A protein that holds single-stranded DNA offers a binder a chemically mixed surface, with charged groups that favor water lying beside aromatic and aliphatic side chains that favor burial. On the single-stranded DNA-binding protein from Clostridioides, these are spread over strands and loops, and a 93-residue minibinder has to accommodate them together.

Target sequence: MRDTGINKIHIVGTLLDEFKYSNKFIINKLHDTKKCSEELFFENQIKIVTNNNGNIMNILINGKLLSKFGKGDKVNIYGQVRSRYIDDNNHKKMLFYIYVLDIYKSDNEKDTNIAELEGYITSDSIYKITNNNGAVYSNILKIHRYYKKTDYIPIVAWGINATTLSNLKEGTKLRIIGEFRNREYKTIKDNFKNTKMAYEVSIISIEKIQKNN

Starting binder: DDDDDDDDDEKQLKFALVYAALRFAFFYPDDDEVEFNGDSKPSEEQLEALRKVIKDNPDSDLEDLAEAIVDNFGDKASESELVSLAVEFLFNR

Predicted complex (target, then binder):
Amino acid sequence: MRDTGINKIHIVGTLLDEFKYSNKFIINKLHDTKKCSEELFFENQIKIVTNNNGNIMNILINGKLLSKFGKGDKVNIYGQVRSRYIDDNNHKKMLFYIYVLDIYKSDNEKDTNIAELEGYITSDSIYKITNNNGAVYSNILKIHRYYKKTDYIPIVAWGINATTLSNLKEGTKLRIIGEFRNREYKTIKDNFKNTKMAYEVSIISIEKIQKNN
Amino acid sequence: DDDDDDDDDEKQLKFALVYAALRFAFFYPDDDEVEFNGDSKPSEEQLEALRKVIKDNPDSDLEDLAEAIVDNFGDKASESELVSLAVEFLFNR
Repeated sequence: MRDTGINKIHIVGTLLDEFKYSNKFIINKLHDTKKCSEELFFENQIKIVTNNNGNIMNILINGKLLSKFGKGDKVNIYGQVRSRYIDDNNHKKMLFYIYVLDIYKSDNEKDTNIAELEGYITSDSIYKITNNNGAVYSNILKIHRYYKKTDYIPIVAWGINATTLSNLKEGTKLRIIGEFRNREYKTIKDNFKNTKMAYEVSIISIEKIQKNN
Repeated sequence: DDDDDDDDDEKQLKFALVYAALRFAFFYPDDDEVEFNGDSKPSEEQLEALRKVIKDNPDSDLEDLAEAIVDNFGDKASESELVSLAVEFLFNR
């Protein structure tokens, strides 16, 4: 049995749309079709504004948790940061999203974006030292779930955290506190008017480092 | 259920690694030294194939580029080779 990791996120933000049925996410079905109640999943986007910067994240929710939530509602969400590789008619995509475990309407709470993740780093890290910005580090954090599922979460660290991580070997177990966010980028031709987004967990602090013996 | 088991995990890891490397290349494109902790440098043959992938996907987002790289190289390339190809992407457009 694989060692499961910590995967928790707390979000306070504003729903951008009505929840709509998602056909992209199918729970592992039981083979007995009469036994499987149809667990329907719904998707939305949530906007989180901190320090005048907006982040828009995808959320996925089991219909059992839905009540009267709609566009413009401020909500408090507890969930997990998840990744999913989707093959959609020979177009393969990686989705990064918040899987909702608990949701309720919020009033007058400050927008919040705090993830606590624990998993294993890969050997394929990227590390850069710049004259102006100090250090930056990129890797994938592998977070094991029950039922042989793994989330592959892009992580980025800065400054002294980046330097600390750059010295770690593959298979090191890492617990972090960070923000799940997106960043704008321009395509190769730099003529794209619509915002393109890339997802990451930006590390705020490293809580634990457990090295292999 | 079995059709999204270990094979999907391997494909997801390769895609995630390429995605993260492309993101890094897009956000940190300057000519400062980049230290890649993998052990593979792309061959000239791989670089030529990469240039074709880039030319064929001039307006693609990161996910589309990651798909193209994984589709063209993923069957034979190691994870380290895939990451090194993705890091080289900007220098070969």

All structures and outcomes here are computed predictions rather than measurements, and real binding may differ.

The binder's helix 1 lies across the target's strands, the following loop runs alongside target S125 to K128, and helices 3 and 4 add flanking contacts. Each trial modifies the current lead, initially this design, and mutations carry forward only when predicted binding improves.

## Trial 1: V83I

V83I reduces predicted binding. In helix 4, valine and isoleucine both rest against target D124 and I126, so the extra carbon finds no new partner. Elsewhere, binder D61 loses its salt bridge to target K196, though the local contacts do not explain why.

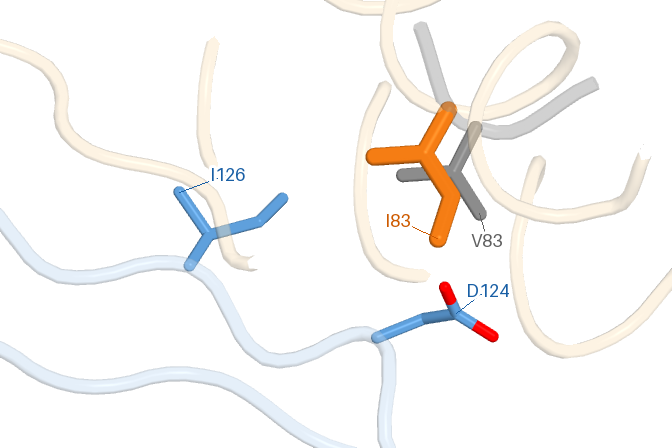
V83I beside target D124 and I126, with the old side chain gray, the new one orange and target residues blue. Here and below, any dashes link polar atoms that lie close in one sampled model; the text counts only contacts that most of the models share.

## Trial 2: D1E/R93H

With D1E/R93H, predicted binding is reduced. Neither acid at the binder's first position holds a steady target contact, and histidine at the other end gives up only a glancing touch on target I188. Binder D61 loses its salt bridge and V87 leaves target I126, but neither loss is clearly traceable to the chain ends.

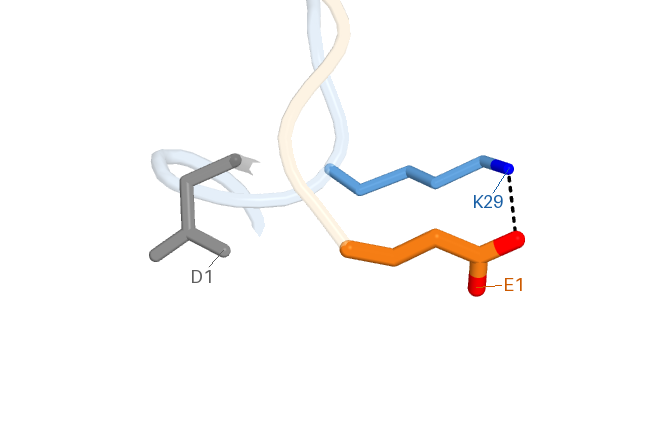
D1E with target K29, the old binder superimposed on the new pose.

## Trial 3: F15M/L62N

Predicted binding is reduced by F15M/L62N. In helix 1, methionine retains the phenylalanine's partners, target Y85, K93 and M94, but replaces a rigid ring with a flexible chain. In helix 3, L62 lies against target Y185 and hydrogen-bonds to it through the backbone, whereas asparagine scarcely reaches it. Losing that nonpolar cover is a plausible cost, although either mutation could contribute.

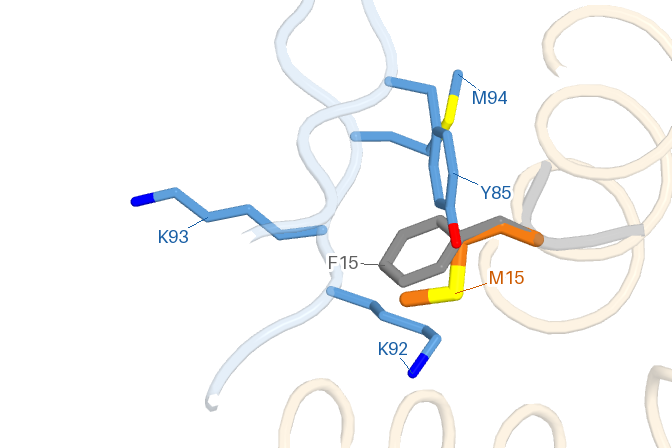
F15M among target Y85, K92, K93 and M94.

## Trial 4: F24Y/E63L

F24Y/E63L greatly reduces predicted binding. The tyrosine in helix 1 keeps the same target neighbors, I126, K128, V136 and S138, while leucine in helix 3 gains packing against target K93. The added hydroxyl may be hard to accommodate, disturbing the nearby loop: binder F36 leaves target D124, and N37 loses its side-chain hydrogen bond to target S125. The binder's D61 salt bridge also goes. Neither mutation is tested alone.

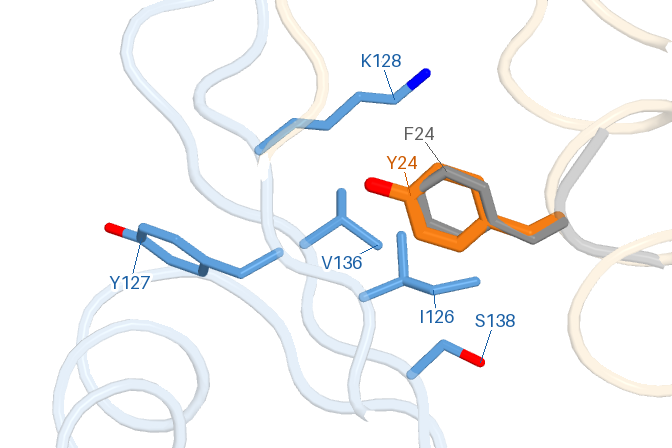
F24Y with target I126, Y127, K128, V136 and S138.

## Trial 5: F15D/L62D

After F15D/L62D, predicted binding is sharply reduced. The complex has no reliable predicted arrangement, so new contacts cannot be described. Binder F15 and L62 ordinarily cover target Y85, M94 and Y185, and short, charged aspartates, which are costly to remove from water, probably suit those surfaces poorly.

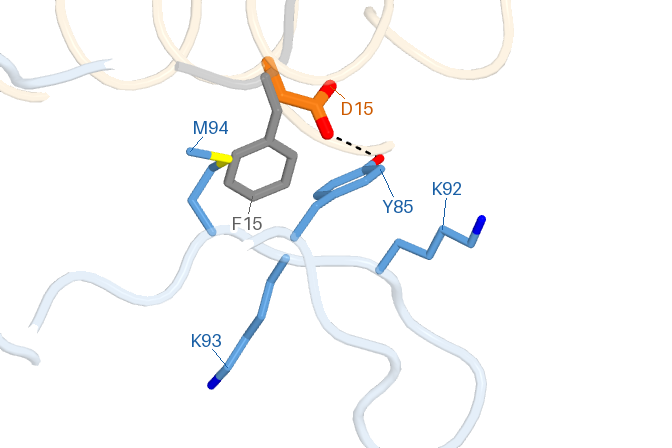
F15D with target Y85, K92, K93 and M94.

## Trial 6: S60E

S60E leaves predicted binding essentially unchanged. This loop serine grazes target T187, and the longer glutamate also brushes Y185 and K186 without forming a salt bridge. Binder F36 shifts from target D124 to I126 as V87 loses contact there. Merely placing an acid near a lysine appears to bring little.

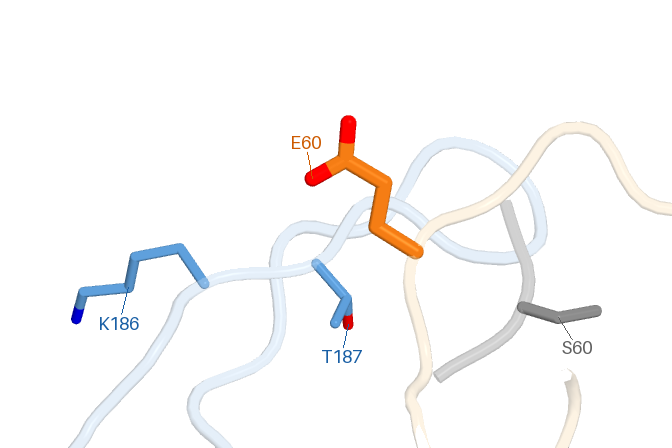
S60E near target K186 and T187, with the old binder overlaid on the new pose.

## Trial 7: N37Y

Predicted binding is reduced with N37Y. The loop asparagine hydrogen-bonds to target S125 through both backbone and side chain. Tyrosine abandons these bonds to lie against target Y127, while binder E35 loses its backbone pairing and packing with Y127, and F36 leaves target D124. The bulky ring seems to gain its contact by pulling the loop out of register.

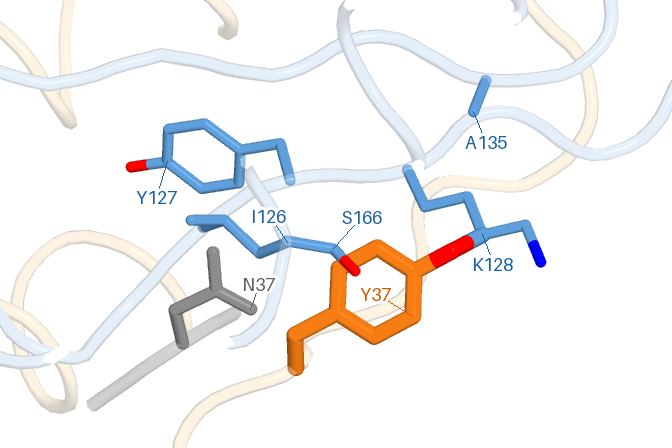
N37Y near target I126, Y127 and K128, with the old binder aligned to the new pose.

## Trial 8: D4F/R93I

The pair D4F/R93I reduces predicted binding. In the binder's acidic tail, position 4 trades a faint contact with target K149 for packing against K29, while D1 gains a salt bridge to target R82 and D3 meets K149. Isoleucine at the far end has no stable partner. The tail's gains apparently fail to offset losses that include the binder's N37 side-chain hydrogen bond and D61 salt bridge.

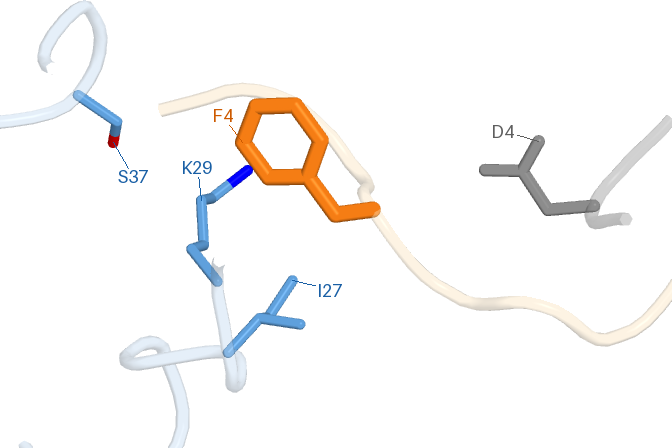
D4F with target I27, K29 and S37, the old binder superimposed on the new pose.

## Trial 9: Y28R/E79Y

For Y28R/E79Y, predicted binding is reduced. Binder Y28, just beyond helix 1, nestles against target K128, V136 and W158, with a backbone hydrogen bond to K128. Arginine keeps only the packing against K128 and brings positive charges together. In helix 4, E79Y removes an acid from beside target D124, but any relief is probably outweighed by the loss of the ring at 28.

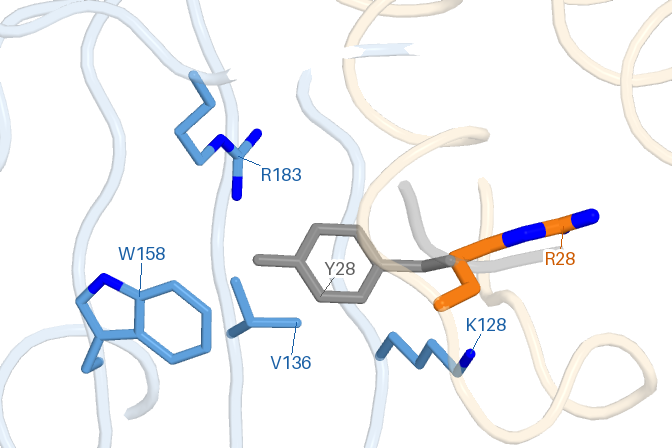
Y28R among target K128, V136, W158 and R183.

## Trial 10: E63R/E67F

E63R/E67F, both in helix 3, gives reduced predicted binding. Arginine skims the target around K93 and M94 without settling. Binder E67 contacts target H91 and K92 and accepts a hydrogen bond from the K92 backbone; phenylalanine cannot make that bond and retains only packing against K92. This may explain the decline, though binder F15 also loses target Y85 and salt bridges change elsewhere.

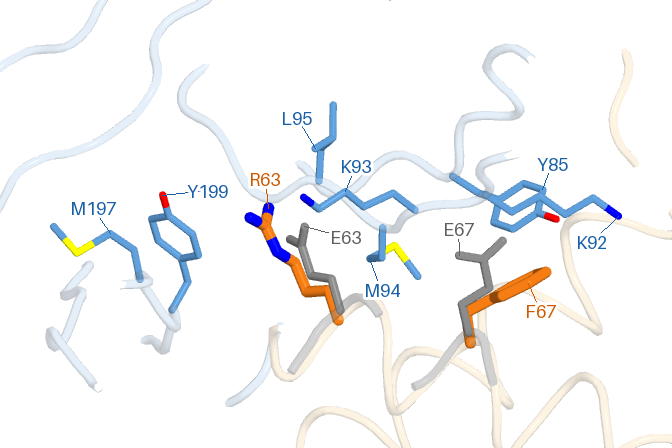
E63R/E67F with target residues including K92, K93, M94 and Y199.

## Trial 11: N37G

N37G improves predicted binding and enters the current lead. Glycine sacrifices the side-chain hydrogen bond to target S125 but, unlike tyrosine, preserves the backbone pairing. Its wider range of backbone angles may let the loop follow the target with less strain. The tail also gains contacts, binder D1 with target Y99 and binder D5 with target R84, so the benefit may not be wholly local.

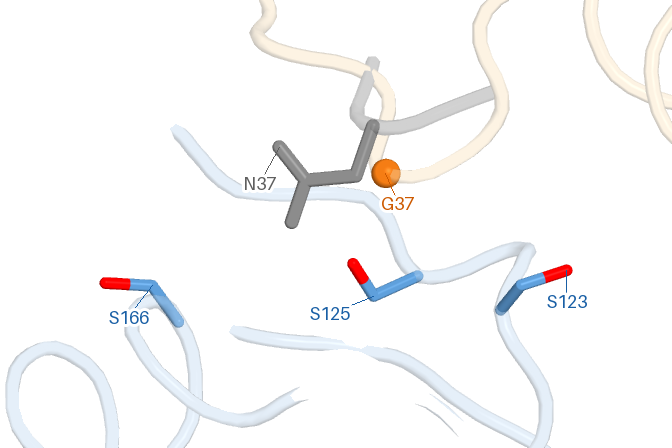
N37G beside target S123, S125 and S166.

## Trial 12: D31P/E35K

Predicted binding is about the same after D31P/E35K, and neither is kept. Proline removes marginal loop contacts with target K128 and I129. Lysine loses the glutamate's packing against target Y127 but maintains the backbone hydrogen bond, suggesting that the main chain matters more here than side-chain charge.

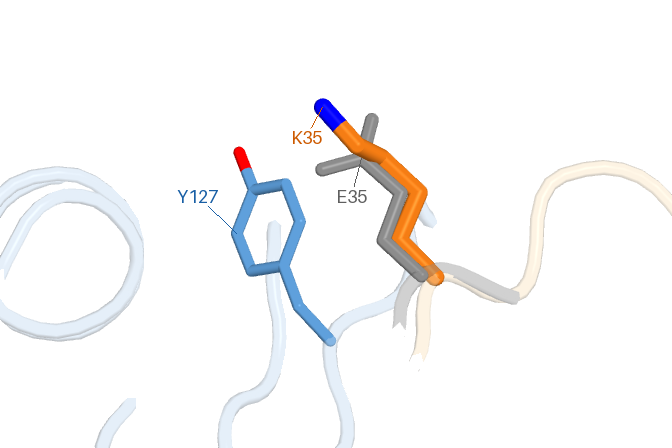
E35K next to target Y127.

## Trial 13: D9R/Q12A

With D9R/Q12A, predicted binding is improved, and both join the current lead. Early in helix 1, arginine only brushes target K148, T150 and Y152, as aspartate does. Alanine preserves the contacts that glutamine makes at this stage, with target Y85 and Y152. A methyl group may suffice beside these rings, and alanine favors helices, but no new contact explains the gain or assigns it to either mutation.

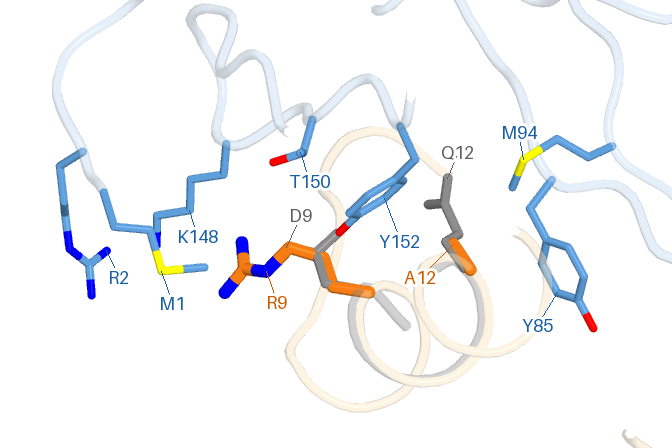
D9R/Q12A with target residues including Y85, K148, T150 and Y152.

## Trial 14: E63M/E79K

Predicted binding is improved by E63M/E79K, which carries forward. Methionine turns a marginal contact into packing against target K93 and M94, where a flexible nonpolar chain can meet the lysine's hydrocarbon stem. Binder K79 hardly reaches target D124, but removes the like-charge pairing there, and binder L13 gains contact with target K142. Either mutation could help. The earlier E63L and E79Y make related changes in designs that fare worse, possibly because of their accompanying mutations.

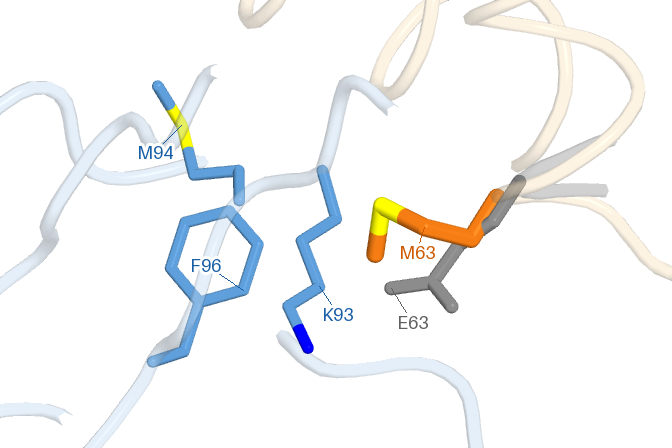
E63M beside target K93, M94 and F96.

## Trial 15: D32S

D32S leaves predicted binding effectively unchanged and is not retained. The loop aspartate lightly touches target I129, T130 and N131, whereas serine hydrogen-bonds to the I129 backbone, and binder D30 gains a salt bridge to target K128. These polar contacts may do little more than replace interactions with water.

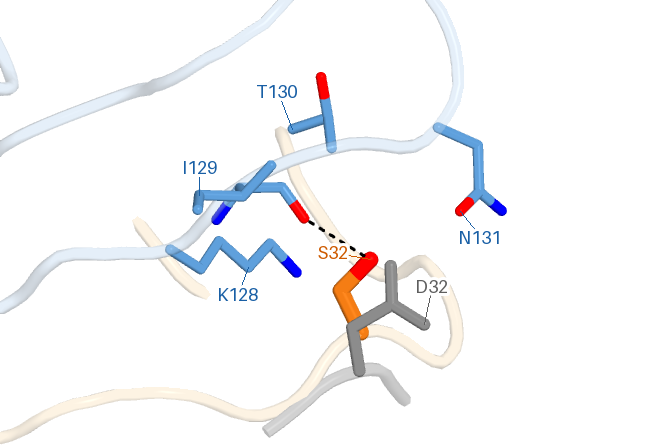
D32S with target K128, I129, T130 and N131.

## The resulting design

The best design carries D9R/Q12A/N37G/E63M/E79K. Its predicted binding is greatly improved over the start, and its interface is modelled with confidence.

Final sequence: DDDDDDDDREKALKFALVYAALRFAFFYPDDDEVEFGGDSKPSEEQLEALRKVIKDNPDSDLMDLAEAIVDNFGDKASKSELVSLAVEFLFNR

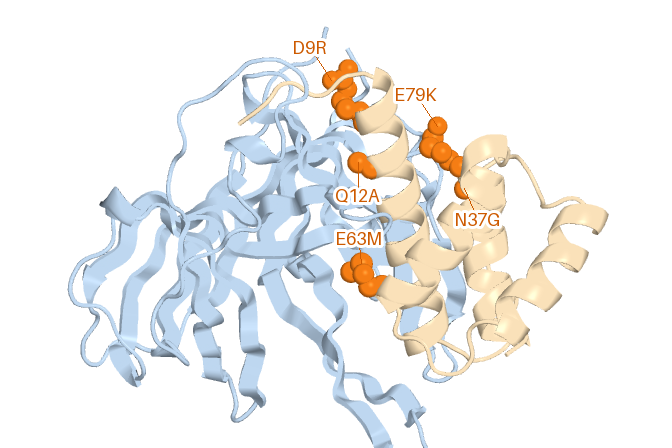
The final complex, with the target pale blue, the binder pale orange and side chains that differ from the start as orange spheres.

The predictions favor an aromatic and nonpolar face along helix 1 and just beyond it: binder F15 against target Y85 and M94, F24 against I126 and V136, and Y28 against V136 and W158. Binder Y19, F27 and R23, which pairs with target E200, also sit in this interface but are untested. In helix 3, the favored design has nonpolar L62 on target Y185, flexible M63 on K93 and M94, and a hydrogen-bond acceptor at 67 for the target's K92 backbone.

Along target S123 to Y127, the predictions favor backbone pairing, with glycine at binder position 37. They also favor small A12 together with R9, and K79 in place of an acid near target D124 together with M63, though only as pairs. They disfavor tyrosine at 37 and isoleucine at 83. Paired trials further caution against polar replacements at 15 and 62, a hydroxyl at 24, a positive charge at 28 and a ring at 67. Extra contacts from the binder's acidic tail are no dependable sign of better predicted binding.